Reshaping an antibody interface against yeast DNA damage-inducible protein 1

The target was DNA damage-inducible protein 1 from Saccharomyces cerevisiae, represented here by a short segment carrying a histidine tag.

Target sequence: MRGSHHHHHHGSDLTISNELTGEIYGPIEVSEDMALTDLIALLQADCGFDKTKHDLYYNMDILDSNRTQSLKELGLKTDDLLLIRGKISNSKLN

The site lay mainly on strands and their connecting loops, where hydrophobic side chains mingled with acidic ones. The binder was an antibody Fv, and its VH and VL residues are numbered sequentially along each chain.

Starting design: VH: QVQLKESGPGLVAPSQSLSITCTVSGLSATYPRDNWVRQPPGKGLEWLGMISTFGEELYNSTLKSRLSISKDNSKSQIFLKMNSLQTIDDARYYCVRQVLGRNPSFYWGQGTLVTVSA VL: QAVVTQESALTTSPGETVTLTCRSSTGAIKPRHYVNWVQEKPDHLFTGLIGARDKRVPGVPARFSGSLIGDKAALTITGAQTEDEAIYFCALGLKDQRVFGGGTKLTVL

Predicted starting complex, target first:
Amino acid sequence: MRGSHHHHHHGSDLTISNELTGEIYGPIEVSEDMALTDLIALLQADCGFDKTKHDLYYNMDILDSNRTQSLKELGLKTDDLLLIRGKISNSKLN
Amino acid sequence: QVQLKESGPGLVAPSQSLSITCTVSGLSATYPRDNWVRQPPGKGLEWLGMISTFGEELYNSTLKSRLSISKDNSKSQIFLKMNSLQTIDDARYYCVRQVLGRNPSFYWGQGTLVTVSA
Amino acid sequence: QAVVTQESALTTSPGETVTLTCRSSTGAIKPRHYVNWVQEKPDHLFTGLIGARDKRVPGVPARFSGSLIGDKAALTITGAQTEDEAIYFCALGLKDQRVFGGGTKLTVL
């Protein structure tokens, strides 16, 4: 159906799996225009995320928690899955 | 399609251990969580535990001391070990693959009957 | 320990709409509880119907729908068929535990 300039939903749904606790959050409504840093704040408030102890994964890659790009710009789509995992020791990366 | 098949001992003597193997075939999910569930005869379902994609294990809190779940990704197998079986543990035991993400799903095996008797 | 409660039995007729409910002793069911629904038919045949809240498992008939209504989760069968006679279980994630409801036996007469 055509006739509106609103061509996408205000919110998108994400599923968040905390791999440390086994808790699954979602679908959780977020905005595609939300910056990654704002998503991280929501996850810290609602989903047991602690950016000092955890990393957030999308497609097996760690998302940079300080990024200001929107979820849309990062390629996240509705019904996508994010994983919360413990941080990998930086000493092993060197 | 994903198919799951449980293989277990059938009969276990009281106080002995149960070992069941779940073999998964077909297209694998990106981030599976593999669960063990049992159903005593004529009763409802009881979740036993799960193992995640990255090997994190969770257990039913009332049974945790008797349970161990592990996997071998190279063989597409998930294992359940349960110690100190008694007749109350008579049940059909199922492996259940949970798929998260865009098409969330639960795929059930046919289950294997375990009977505890002398 | 948390208890998940379902109607023990419901009766419907072919073509009717029936709603099965799932309630948690810990409080209102929210999206974070990742509710799923499974159907049990004779000879221990379990088929996942709803994988999370309102998301049907691929291949499941469109007459099955999941939702959250008030404090409960619901499975609605719109236009029930005789083959829908089965036992239906809900399950929730409550912290680090997954808890099944007691199951609802649906009779289609």

In the starting model, VH Y31, F54 and L100 covered hydrophobic target residues, among them I24, M60, L81 and L83. VH R33 and R102 and VL R53 and K55 paired with the target's E19, D80, D13 and D79, respectively. Each trial introduced mutations into the best design so far, the incumbent, and was compared with it. All structures and effects on binding were computed predictions, and none was measured.

Trial 1 combined VH F54W, L100S and R102V, and predicted binding was far weaker. F54 had packed against the target's E19, M60, L83 and R85, L100 against I24 and L81, and R102 against D79 beside its salt bridge to D80. The variant could not be placed with confidence, so its contacts were unknown. Added bulk, lost hydrophobic surface and lost charge could each have contributed.

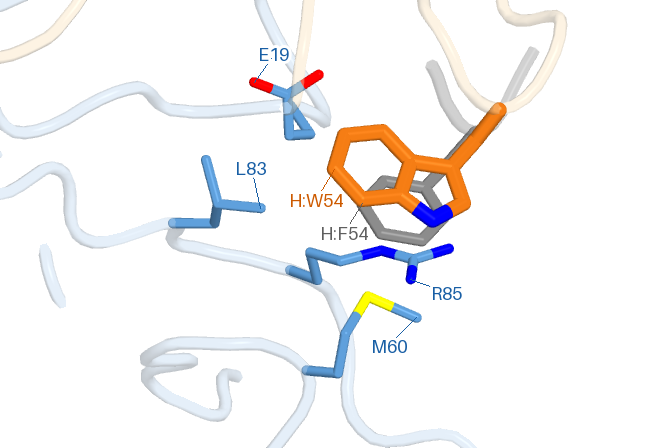
VH F54W is shown with target E19, M60, L83 and R85, with the old side chain in gray, the new one in orange and target residues in blue. Throughout, dashed lines are the polar contacts of just the one model drawn; the description keeps to bonds found in a majority of the models.

In trial 2, VH L100V and G101S ranked lower, and no reliable pose emerged. Valine is hydrophobic but shorter than leucine, and may not have reached across the target's I24 and L81. G101 had only grazed target D79 and L81, but replacing a glycine can restrict the shape of a loop such as CDR-H3.

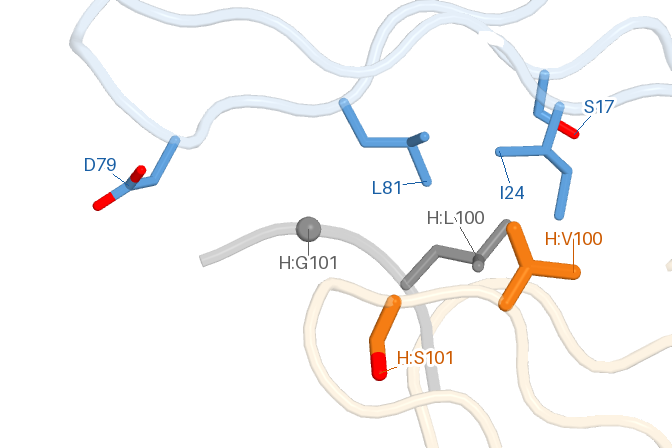
VH L100V and G101S are shown with target S17, I24, D79 and L81.

Trial 3 introduced VH Y31N, R33N and F54Y, which together were predicted to weaken binding. Y31 had rested on the target's M60, L81 and L83, while R33 had paired with E19 and hydrogen-bonded to S17 and the G22 backbone. The new arrangement was uncertain. Asparagine offers neither a ring nor a charge, and tyrosine brought a hydroxyl to a partly hydrophobic patch, so there were several possible causes.

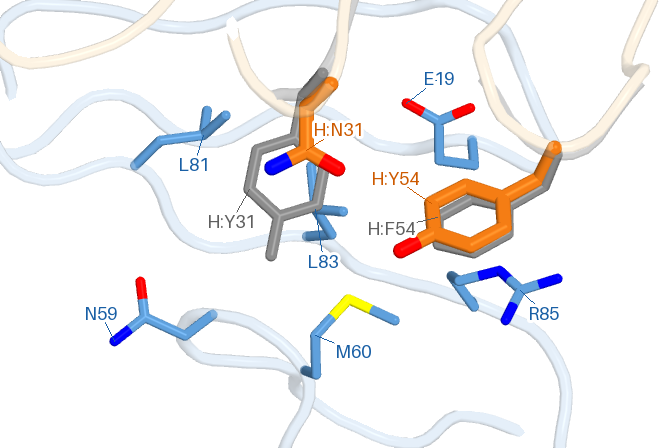
VH F54Y and Y31N are shown with target E19, N59, M60, L81, L83 and R85.

With VL R32G and Y34P in trial 4, the modelled interface deteriorated. In CDR-L1, G32 made a backbone hydrogen bond to the target's G26 but lacked the arginine's packing on Y25. P34 still touched target I24 but, unlike tyrosine, did not cover T15. The new bond apparently did not make up for the smaller side chains.

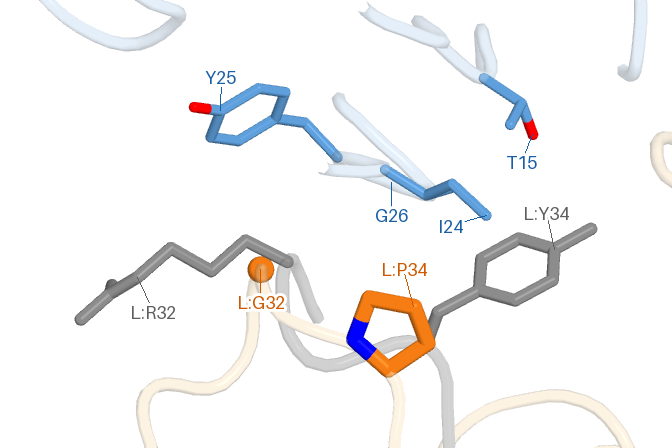
VL R32G and Y34P are shown with target T15, I24, Y25 and G26.

Trial 5 paired VH R33L with VL P31E, and the variant was predicted to bind worse. Leucine merely brushed the target's I24, giving up the arginine's salt bridge and hydrogen bonds. E31, like the proline, sat at the fringe near target G26, but added negative charge toward an acidic surface. Either change may have outweighed a new hydrogen bond from VL R98 to the target's G22 backbone.

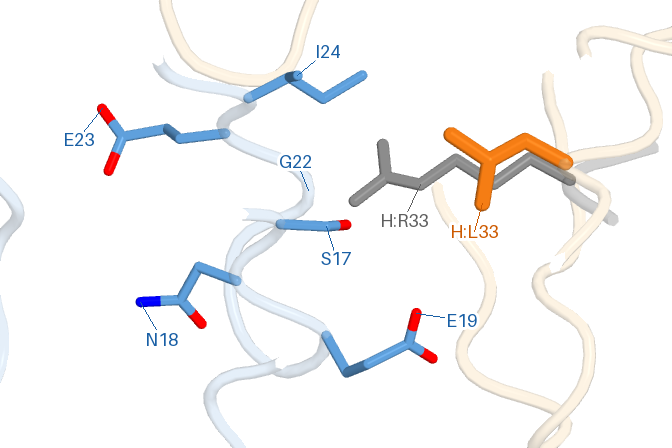
VH R33L is shown with target S17, N18, E19, G22, E23 and I24.

In trial 6, VH Y31F and G101R ranked lower. Phenylalanine preserved the ring that had lain on the target's M60, L81 and L83 and removed only its hydroxyl. Arginine might have suited nearby target D79, but had to fit where glycine had needed no room. With no trustworthy pose, neither effect could be established.

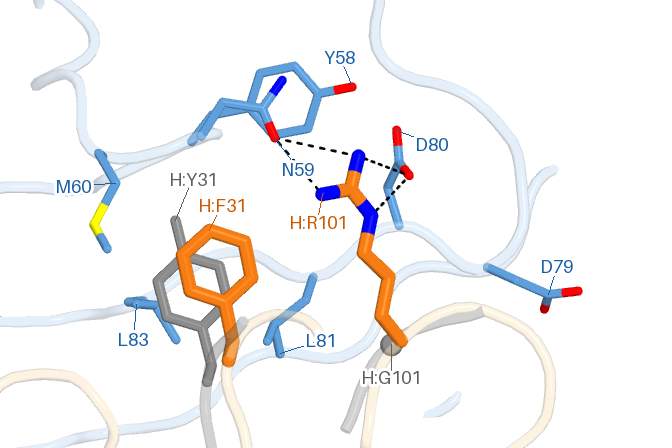
VH Y31F and G101R are shown with target Y58, N59, M60, D79, D80, L81 and L83.

Trial 7 tested VH R33N with VL Y34H and left predicted binding about the same, so the incumbent stayed. N33 lost the arginine's polar network, and VH L58 slipped off target T21. H34 gave up target T15 but kept I24 and hydrogen-bonded to the G26 backbone. VL R32, K95 and R98 also gained contacts with target G26, E23 and G22, respectively, suggesting that VL compensated for the losses in VH.

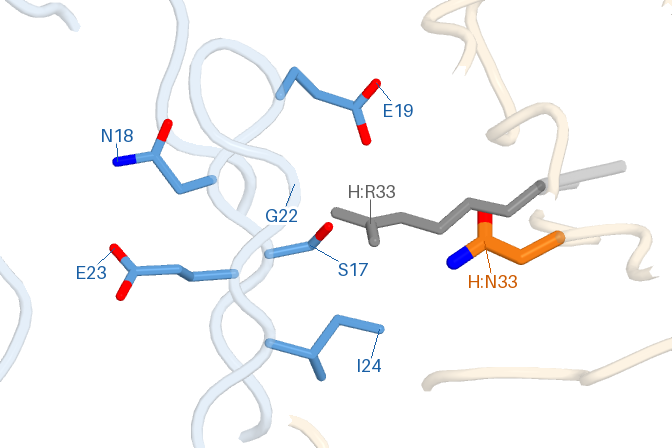
VH R33N is shown with target S17, N18, E19, G22, E23 and I24.

VH R33F and VL P31M, in trial 8, ranked about level with the incumbent and were not retained. F33 packed on the target's E19 in place of the salt bridge, while M31 remained peripheral. Elsewhere, VH Y31 hydrogen-bonded to target N59, VH F54 reached Y57, and VH E56 paired with R85. Here too, new contacts may have offset the missing arginine.

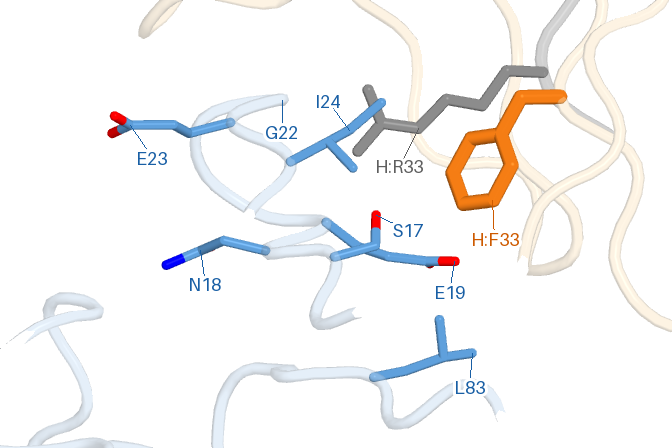
VH R33F is shown with target S17, N18, E19, G22, E23, I24 and L83.

Trial 9 made VH T53S and VL R53F, with little change in predicted binding, and the incumbent again stood. Serine, like threonine, scarcely met the target's E19. In CDR-L2, phenylalanine kept the packing on target P27 but gave up the salt bridge to D13. That particular charge pair therefore seemed dispensable.

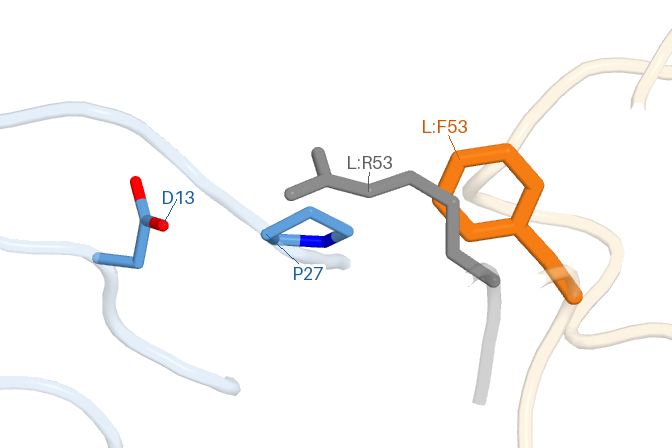
VL R53F is shown with target D13 and P27.

In trial 10, VH G101S and R102W were predicted to weaken binding, and the model found no convincing placement. R102 had lain close to the like-charged target K77, but had also paired with D80 and made a backbone hydrogen bond to D79. Tryptophan removed the charge and added a rigid ring beside that acidic loop, although the loss of G101 could equally have been responsible.

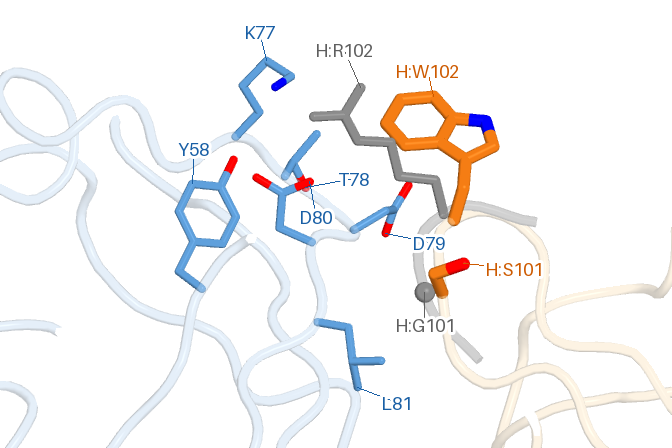
VH R102W and G101S are shown with target Y58, K77, T78, D79, D80 and L81.

For VH R102T with VL Y34R, in trial 11, predicted binding was weaker and the pose unresolved. Threonine could not reproduce the arginine's salt bridge to the target's D80. The VL mutation meanwhile put a flexible, charged side chain where a ring had covered target T15 and I24, so both mutations plausibly carried a cost.

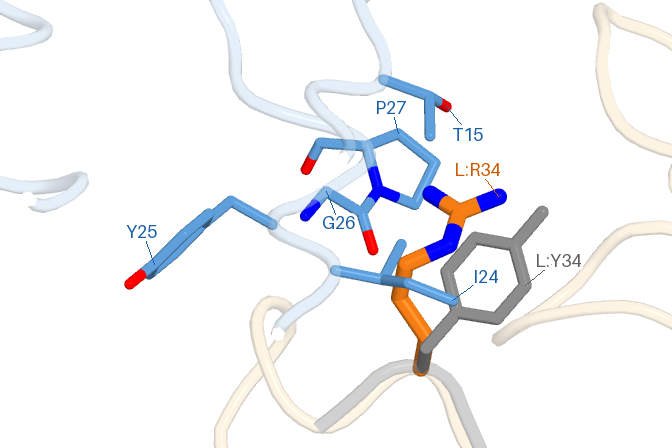
VL Y34R is shown with target T15, I24, Y25, G26 and P27, with the variant laid onto the earlier design's pose.

Trial 12 combined VH R33A and VL R32G and ranked far lower. These mutations stripped away the side chains that had engaged the target's S17, E19, G22 and I24 from VH and its Y25 from VL. No dependable pose was obtained, but alanine and glycine presumably offered little in exchange.

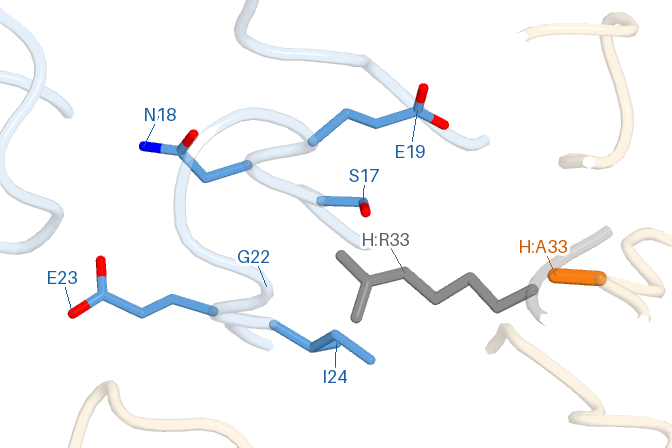
VH R33A is shown with target S17, N18, E19, G22, E23 and I24.

Trial 13 introduced VL P31R, K95P and D96I, which were predicted to strengthen binding and were carried into a new incumbent. R31 barely reached the target's G26 and P27. In CDR-L3, previously marginal positions became engaged: P95 packed on target E23, and I96 made a backbone hydrogen bond to T21. VL R32 also bonded to the target's G26 backbone, while VH F54 and L58 lost contact with E19 and G22, respectively. Proline may have steadied the loop, and removing aspartate may have eased repulsion from target E23, but no mutation was tested alone.

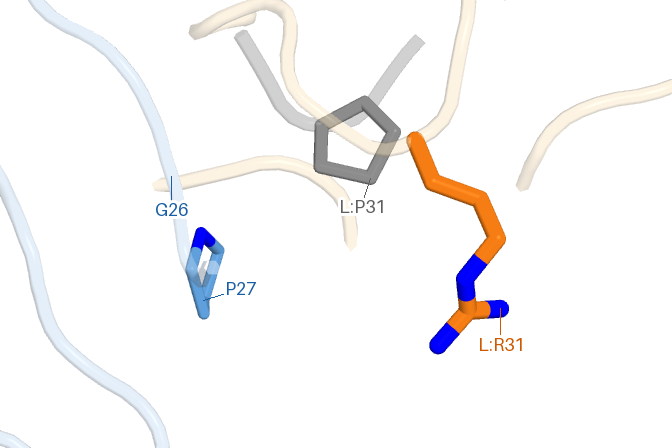
VL P31R is shown with target G26 and P27.

With VH F106E and VL G93N in trial 14, the modelled interface improved greatly, and this variant became the incumbent. G93 had only skimmed the target's E23 and I24, whereas N93 packed on I24 and made a backbone hydrogen bond to it. VH R102 gained packing on target K77. VH position 106 had no steady target contact before or after, so the contacts did not explain any part it played, and the gain belonged to the pair.

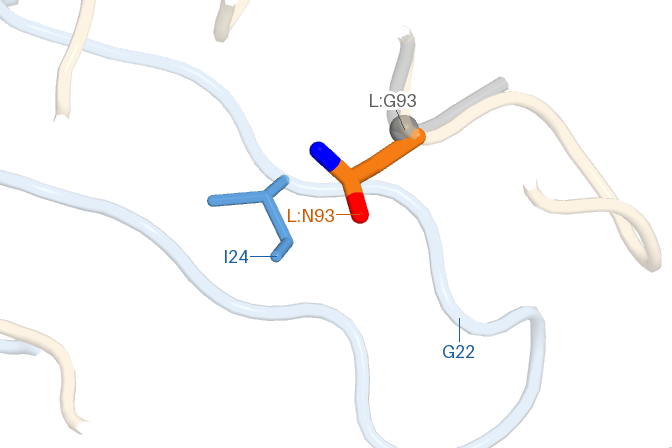
VL G93N is shown with target G22 and I24.

Trial 15 made VL R31P and D54R, and the variant was predicted to bind better, so both mutations were kept. Restoring proline removed a salt bridge that R31 had by then formed with the target's E29. D54 had hardly touched target P27, but R54 packed on it and paired with D13, a likely benefit of reversing the charge near an acidic residue. VL R32 and H33 also gained packing on target Y25, and VL K55 on D13.

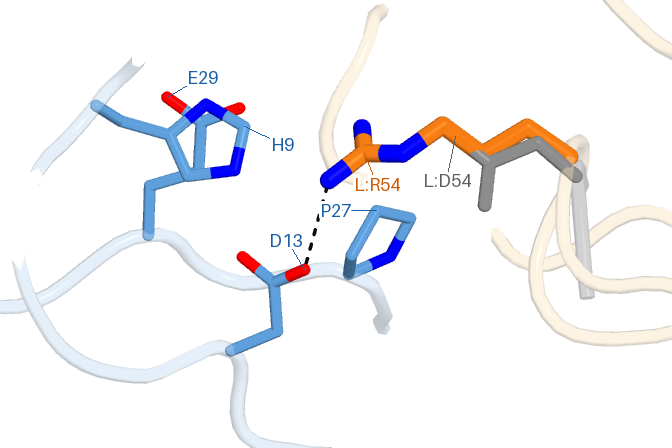
VL D54R is shown with target H9, D13, P27 and E29.

This variant was the best design overall. It ranked far above the start, had a confidently predicted interface, and carried VH F106E with VL D54R, G93N, K95P and D96I.

Final design: VH: QVQLKESGPGLVAPSQSLSITCTVSGLSATYPRDNWVRQPPGKGLEWLGMISTFGEELYNSTLKSRLSISKDNSKSQIFLKMNSLQTIDDARYYCVRQVLGRNPSEYWGQGTLVTVSA VL: QAVVTQESALTTSPGETVTLTCRSSTGAIKPRHYVNWVQEKPDHLFTGLIGARRKRVPGVPARFSGSLIGDKAALTITGAQTEDEAIYFCALNLPIQRVFGGGTKLTVL

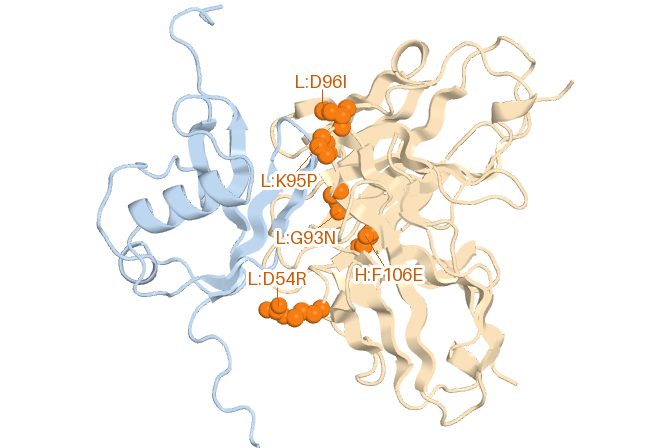
The whole final complex is shown with the target in pale blue, the binder in pale orange and the side chains that differ from the start as orange spheres.

The predictions favored aromatic rings at VH 31 and 54 and leucine at VH 100, covering the target's M60, L81, L83 and I24, with a ring at VL 34 also lying on I24. They favored positive side chains facing the acidic residues: VH R33 at target E19, VH R102 near D79, and VL R54 and K55 around D13 and D79. VH R33 could be replaced without clear loss when other contacts appeared, and VL 53 tolerated phenylalanine. Along the target's T21 to G26 stretch, the higher-ranked designs combined close packing with backbone hydrogen bonds from VL R32, N93 and I96.

The changes to avoid, as far as combined mutations could show, were replacing VH G101 or R102, shortening VH L100, and cutting VH R33 to alanine or VL R32 to glycine. The predicted gains came with the VH contact residues left in place and the VL loops fitted more closely to the target, with fewer acidic side chains of their own facing it.